Q: The target is the Roadblock/LAMTOR2 domain-containing protein from Deinococcus.

Target sequence: MQQIKGDRITSESQNYVSFDTGGLPLGIQKTLDAESVIISYDLRDYEGLYDQHREQILDLINSVALRHRQICFLIDRERLLICNKFYVSPETDALNLFTAQLQAIHDALLDYLTTVQEAPETAWLREARAAYLRQQPRPQA

Starting nanobody, numbered sequentially along the chain: QVQLVESGGALVQPGGSLRLSCAASGFISGILLMRWYRQAPGKEREWVAGMRYYNGSTSYEDSVKGRFTISRDDARNTVYLQMNSLKPEDTAVYYCNVISLDLYWGQGTQVTVSS

In silico complex, binder last:
């Protein structure tokens, strides 16, 4: 494996390799018939908040996901995964395809982040995060 | 711990030009959007210009279109706002902002357009 320098590899199976590329976890998933690539963001946006705000969180995520229907939004309690999957074969212009998929997932992530950071309808989330952080033990300072 | 620092604010005559800079004190991972805002005395902070990182596409508030240009220098980790044909109503504190996995704001730089 010649592409290990500067990358962190995590593997849950023989067909999946994850890279840390500048804070963006990049996964490569190989299938029996073709190599697939998963580009994903793993956000811990709902730490301490999911159980108390589950319905609001799901409504928020769904509203953003509807604007980016080729992107998978998955929630596992406090974690939000934003990802897409595409196939690469020897005949594929892999750089062009990867660039297009990266643009699509970046659009989705940007929409999500601006929504949760700034939209009036998500003010409840910013308030809930602030309250959660205030009740955390030292070292808040 | 990473901070954004604006510079280049000054007093300038109407019709003049000014270039604002915004530099990060360290590495910001996963930059998605770079923006400029401004806040005039007694008014709410308003969006001025933005640039998407991944393709460089830009957008501008209507009153500054054609006069202001957002740009970047990736080697210096710096975002710029070129302001031409300045008017007294452009007087404000200008703030830069970076959307990444975290939200970053600068401290602001004062631009005054006055005779």
């Amino acid at each position: 494996m010649q592409q290990i320098k500067g990358d962190r590899i995590t593997s849950e199976s023989q067909n999946y390799v994850s890279f840390d590329t500048g804070g963006l976890p990049l996964g490569i998933q190989k299938t029996l018939d073709a190599e697939s690539v998963i580009i994903s963001y793993d956000l811990r946006d709902y730490e301490g908040l999911y159980d108390q705000h589950r319905e609001q969180i799901l409504d928020l995520i769904n509203s953003v996901a509807l604007r980016h229907r080729q992107i998978c939004f998955l929630i596992d309690r406090e974690r939000l995964l934003i990802c897409n999957k595409f196939y690469v074969s020897p005949e594929t212009d892999a750089l062009n395809l990867f660039t297009a998929q990266l643009q699509a997932i970046h659009d989705a992530l940007l929409d999500y982040l601006t929504t949760v950071q700034e939209a009036p309808e998500t003010a409840w989330l910013r308030e809930a995060r602030a309250a959660y952080l205030r009740q955390q033990p030292r070292p808040q300072a | 711990q990473v901070q954004l620092v604006e510079s280049g604010g000054a007093l300038v005559q109407p019709g003049g030009s000014l270039r604002l800079s915004c530099a990060a004190s360290g590495f910001i991972s996963g930059i998605l959007l770079m923006r400029w805002y401004r806040q005039a005395p007694g008014k709410e902070r308003e969006w001025v210009a933005g640039m998407r990182y991944y393709n460089g596409s830009t957008s501008y508030e209507d009153s500054v279109k054609g006069r202001f240009t957002i740009s970047r220098d990736d080697a210096r980790n710096t975002v710029y706002l070129q302001m031409n044909s300045l008017k007294p109503e452009d007087t404000a504190v200008y703030y830069c902002n970076v959307i990444s996995l975290d939200l970053y704001w600068g401290q602001g730089t004062q631009v005054t357009v006055s005779s």

A: All structures and binding effects here are computed rather than measured, and may be mistaken.

Q: The nanobody's I31, in CDR1, has no steady contact with the target. What does I31F do?

A: The variant is predicted to bind better and becomes the parent. F31 has no steady contact either, so the contacts don't explain the gain.

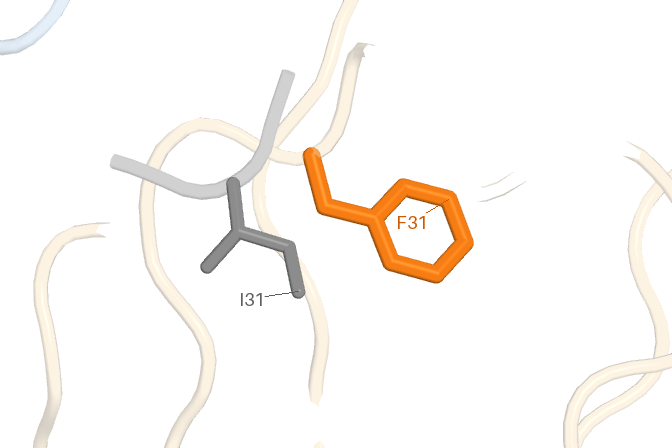
I31F, with the old side chain in gray and the new in orange; target residues, blue in these close-ups, are too distant to appear. Throughout, dashed lines are the polar contacts of just the one model drawn; the text follows the consensus of the predictions, so the two can differ.

Q: G30 in CDR1 grazes the target's T21, G22 and L24. What about G30E?

A: Predicted binding is about the same, so the parent stays. E30 rests against the target's G22, and the binder's N55 reaches target Q103, with no apparent net benefit.

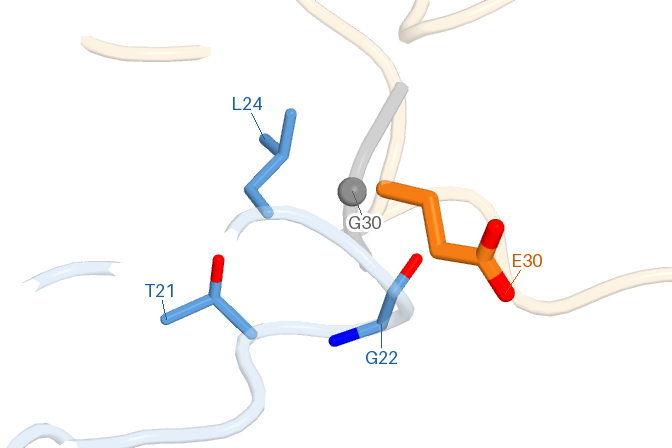
G30E beside the target's T21, G22 and L24.

Q: R52 in CDR2 forms a salt bridge with the target's D107 and packs against L110. How does R52Y fare?

A: It is expected to be a much weaker binder, with no reliable pose. Tyrosine lacks the positive charge that probably suits this acidic spot on the helix.

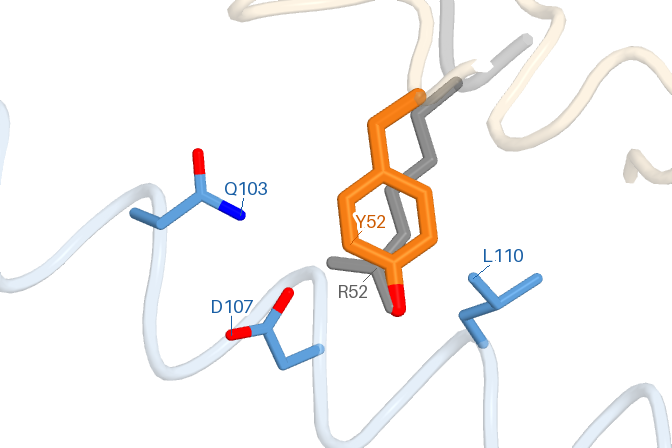
R52Y with the target's Q103, D107 and L110.

Q: Y54, also in CDR2, lies against the target's H106. What happens with Y54L?

A: This is predicted to bind worse. L54 still meets H106, but the binder's I99 loses target L110. The broad aromatic ring may seat the nanobody better than leucine does.

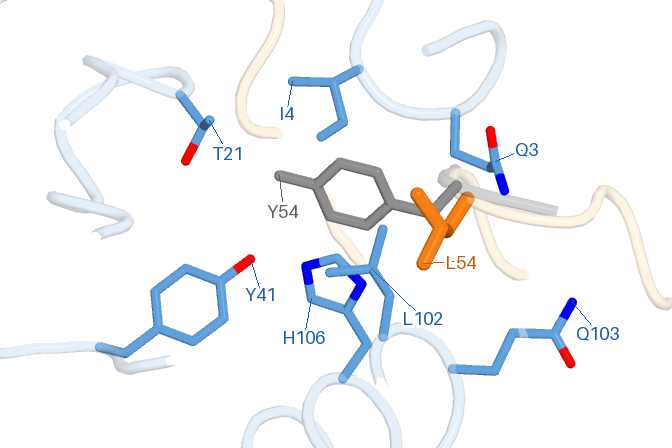
Y54L amid target residues including Q103 and H106.

Q: And R52L, at the arginine that contacts the target's D107 and L110?

A: The substitution is predicted to destabilize the complex greatly, and no dependable pose emerges. Like tyrosine, leucine offers nonpolar surface without charge, which suggests that packing alone is insufficient here.

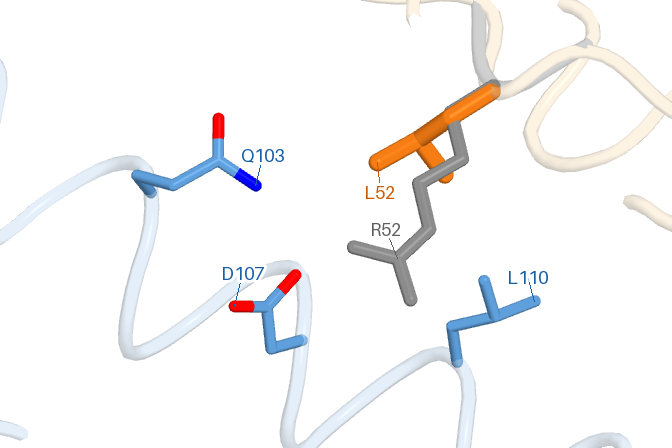
R52L overlaid on the parent's pose, with the target's Q103, D107 and L110.

Q: S100 in CDR3 makes a backbone hydrogen bond to the target's Q117. What does S100R bring?

A: A weaker binder is expected. R100 packs against target G22 and hydrogen-bonds to its backbone, while the binder's L103 stops packing on Q117. The long side chain may draw CDR3 away from that glutamine.

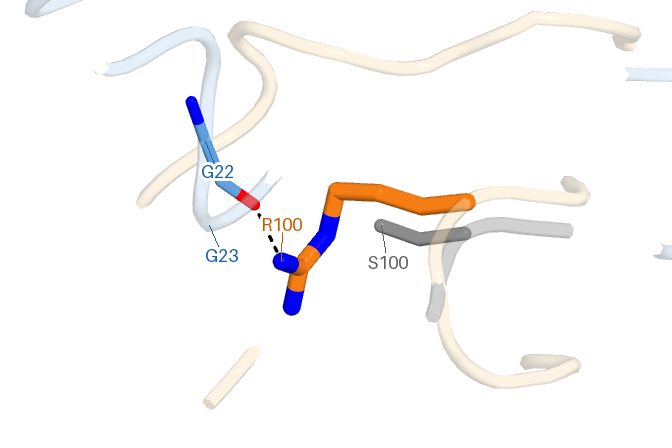
S100R near the target's G22 and G23.

Q: L32 in CDR1 sits against the target's L24, L109 and L110. What is the effect of L32S?

A: It is predicted to bind worse. S32 only brushes L110, the pose shifts, and the binder's I99 loses L110. The binder's F31 moves onto target T21, L24 and L109, but apparently cannot make up for a leucine nestled among leucines.

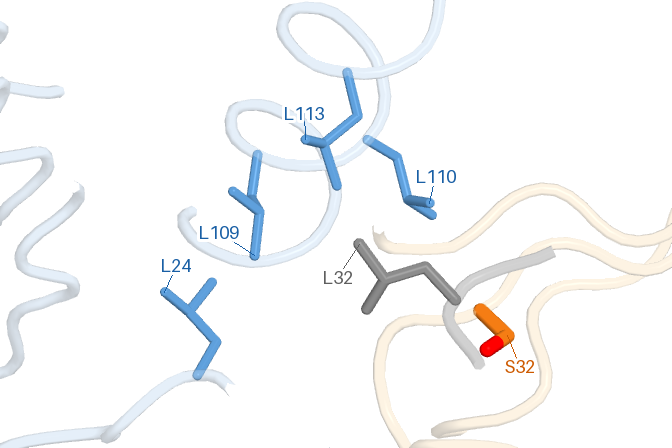
L32S with the target's L24, L109, L110 and L113.

Q: Its neighbor L33 packs against the target's L110. How about L33P?

A: Predicted binding is far worse, and the pose is uncertain. Proline shortens the side chain and removes a backbone hydrogen-bond donor, so it may disturb both packing and local structure.

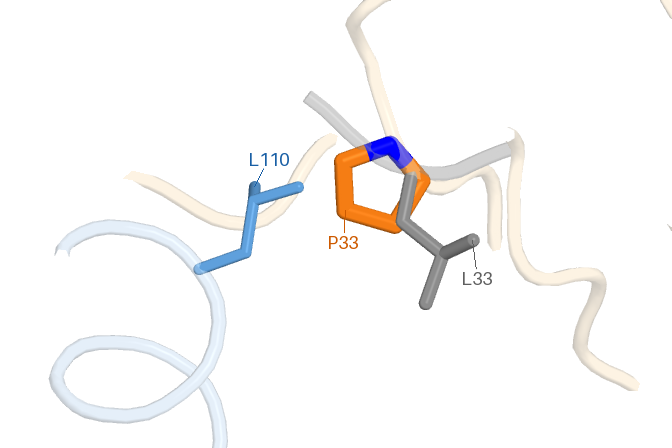
L33P beside the target's L110.

Q: D102 in CDR3 makes only glancing contact with the target's Q117. What does D102W do?

A: The variant is expected to be a much weaker binder and has no trustworthy pose. So light a contact doesn't explain that; the aspartate may help shape the loop.

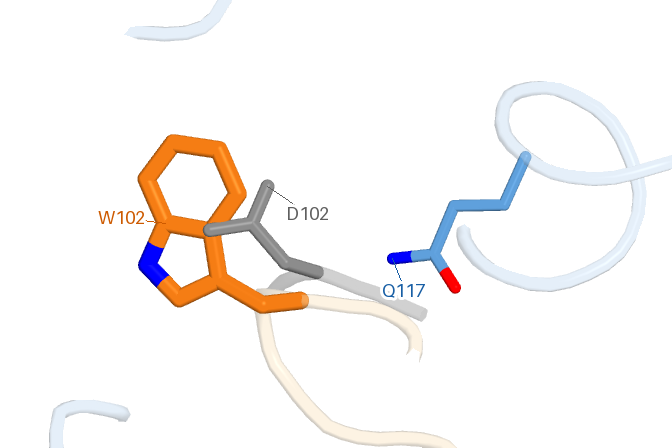
D102W beside the target's Q117.

Q: F27 in CDR1 lightly touches the target's G22. What follows from F27S?

A: This is predicted to stabilize the complex and is carried forward alongside I31F. S27 only grazes target D7, but the binder's S29 now hydrogen-bonds to D7, while its N55 and I99 gain target Q103 and L113, respectively. Removing the ring may let CDR1 settle closer.

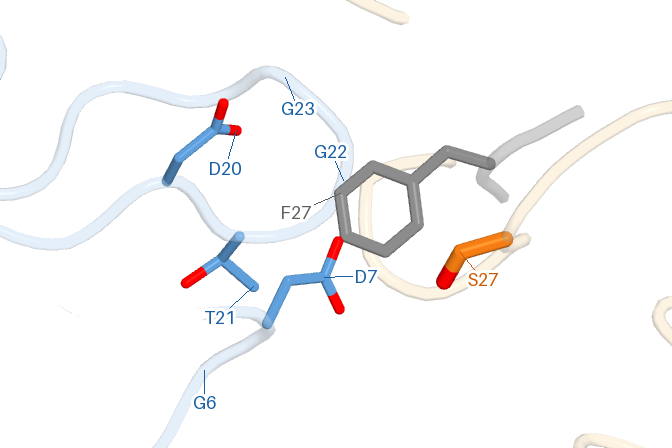
F27S with nearby target residues, including G6, D7 and G22.

Q: The binder's R35, in CDR1, forms a salt bridge with the target's E118. What about R35N?

A: It is predicted to bind much worse. N35 holds no steady contact, and the binder's I99 trades target Q117 and E118 for T114. Short, neutral asparagine cannot replace the charge pair, which likely anchors this end of the interface.

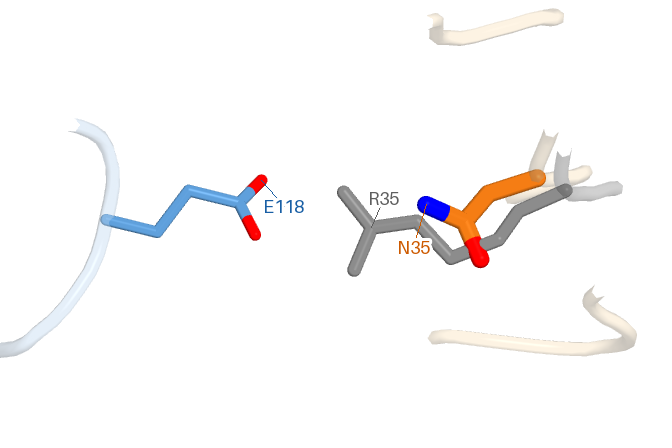
R35N near the target's E118.

Q: L101 in CDR3 packs against the target's G23 and L24 and makes a backbone hydrogen bond to Q117. How does L101R compare?

A: The variant is expected to be a stronger binder and becomes the parent. R101 keeps those contacts and adds a salt bridge to target D45. Its long stem probably stands in for leucine while its charged tip reaches the acid.

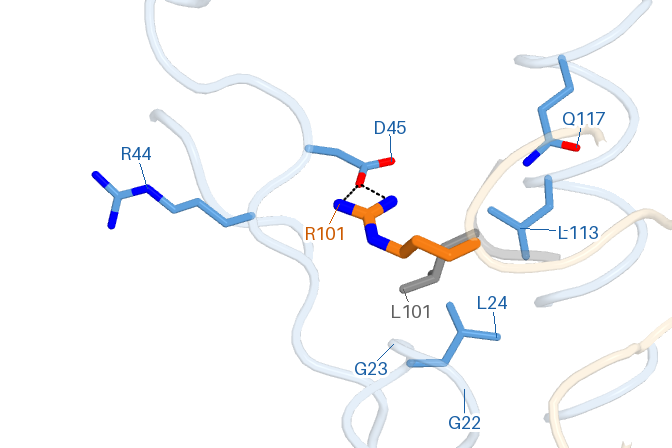
L101R with target residues including G23, L24, D45 and Q117.

Q: I99 in CDR3 contacts the target's L110, L113, Q117 and E118. What does I99L change?

A: A large destabilization of the complex is predicted. L99 keeps L113 and Q117 but exchanges L110 and E118 for T114, and the binder's S100 loses its backbone bond to Q117. The binder's R52 regains its D107 salt bridge and L103 meets E118, to little avail. Isoleucine's branching near the backbone seems to suit this spot.

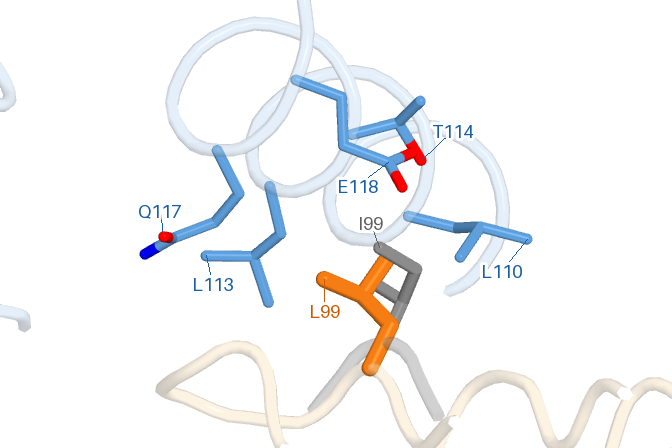
I99L with the target's L110, L113, T114, Q117 and E118.

Q: The binder's G30 still skims the target's T21, G22 and L24. What happens with G30N?

A: This one is predicted to bind far worse. N30 packs against T21 and G22, and the binder's L103 gains target E118, but its Y54 loses Q103 and its I99 loses L113. Glutamate was tolerated in an earlier parent, so glycine is not simply required; the cost may depend on asparagine itself or on the intervening substitutions.

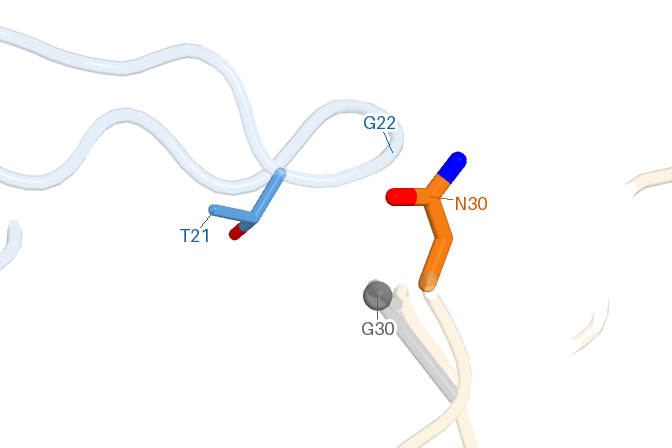
G30N beside the target's T21 and G22.

Q: What about L33F, at the binder leucine resting on the target's L110?

A: A much weaker binder is expected, with no well-defined pose. Since proline also fares badly, the position seems to need leucine's size and shape.

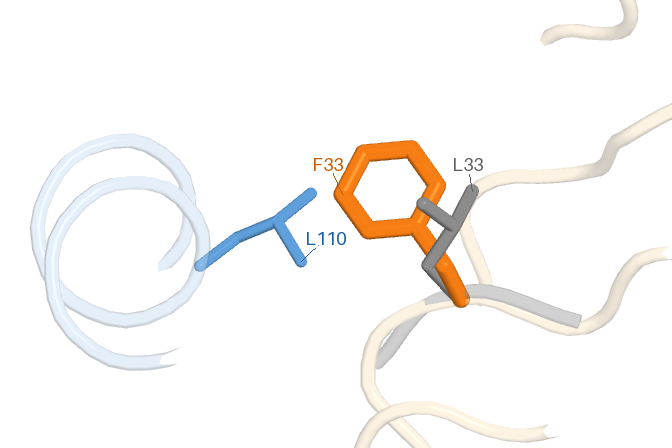
L33F overlaid on the parent's pose, with the target's L110.

Q: L103 in CDR3 packs against the target's Q117 and makes a backbone hydrogen bond to it. How does L103K do?

A: It is predicted to destabilize the complex severely, leaving the pose unresolved. Although target E118 is nearby, a flexible, charged lysine may be a poor replacement for leucine's compact packing.

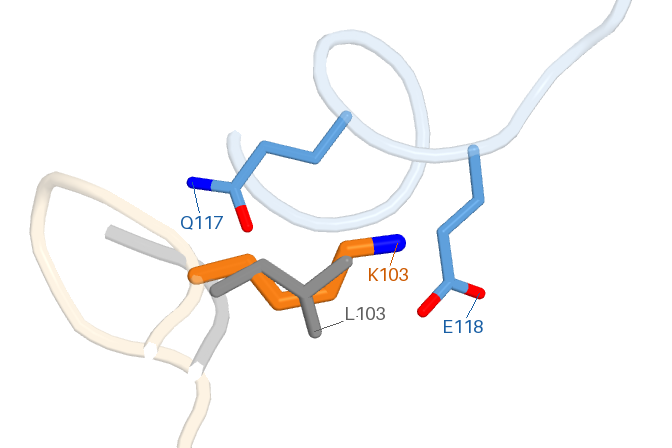
L103K near the target's Q117 and E118.

Q: And D102N, at the binder aspartate that grazes the target's Q117?

A: The variant is predicted to bind much worse. N102 still grazes Q117, and the binder's R101 gains a hydrogen bond to the backbone of target R44. However, its Y54 and I99 lose L110, and its N55 loses Q103. Both substitutions at 102 remove a negative charge, which may help organize CDR3.

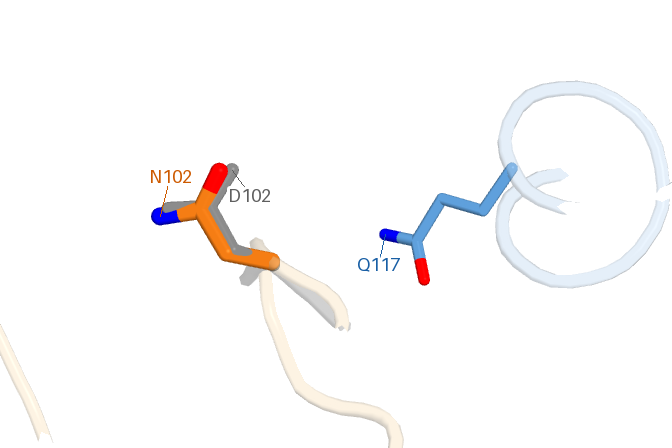
D102N beside the target's Q117.

Q: Which design is best overall?

A: The one carrying F27S, I31F and L101R. It is predicted to bind far better than the starting nanobody, and its interface is modelled with confidence.

Final sequence: QVQLVESGGALVQPGGSLRLSCAASGSISGFLLMRWYRQAPGKEREWVAGMRYYNGSTSYEDSVKGRFTISRDDARNTVYLQMNSLKPEDTAVYYCNVISRDLYWGQGTQVTVSS

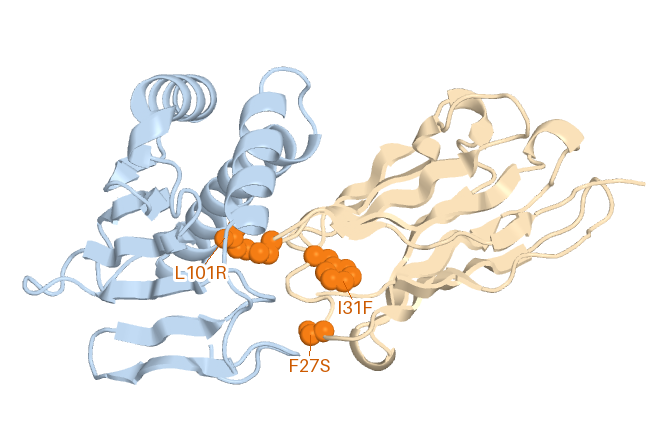
The final complex, with the target in pale blue, the nanobody in pale orange and the substituted side chains as orange spheres.

Q: What does this target want from a binder?

A: The predictions favor closely fitted aliphatic side chains on the helical face around the target's L109, L110 and L113: leucines at binder positions 32 and 33, and isoleucine at 99. The binder's aromatic Y54 covers target Q103 to L110, while S100, R101 and L103 hold target Q117 through backbone hydrogen bonds.

Around that core, they favor binder arginines: R35 for the target's E118, R101 for D45, and R52 near D107, although that last salt bridge is absent from the final model. Serine at binder position 27, phenylalanine at 31 and aspartate at 102 are also preferred, despite little direct contact.

They argue against removing the charge at binder positions 35, 52 or 102, reshaping the core side chains even subtly, or introducing N30, R100 or K103. A new contact is expected to help little when established ones are lost elsewhere.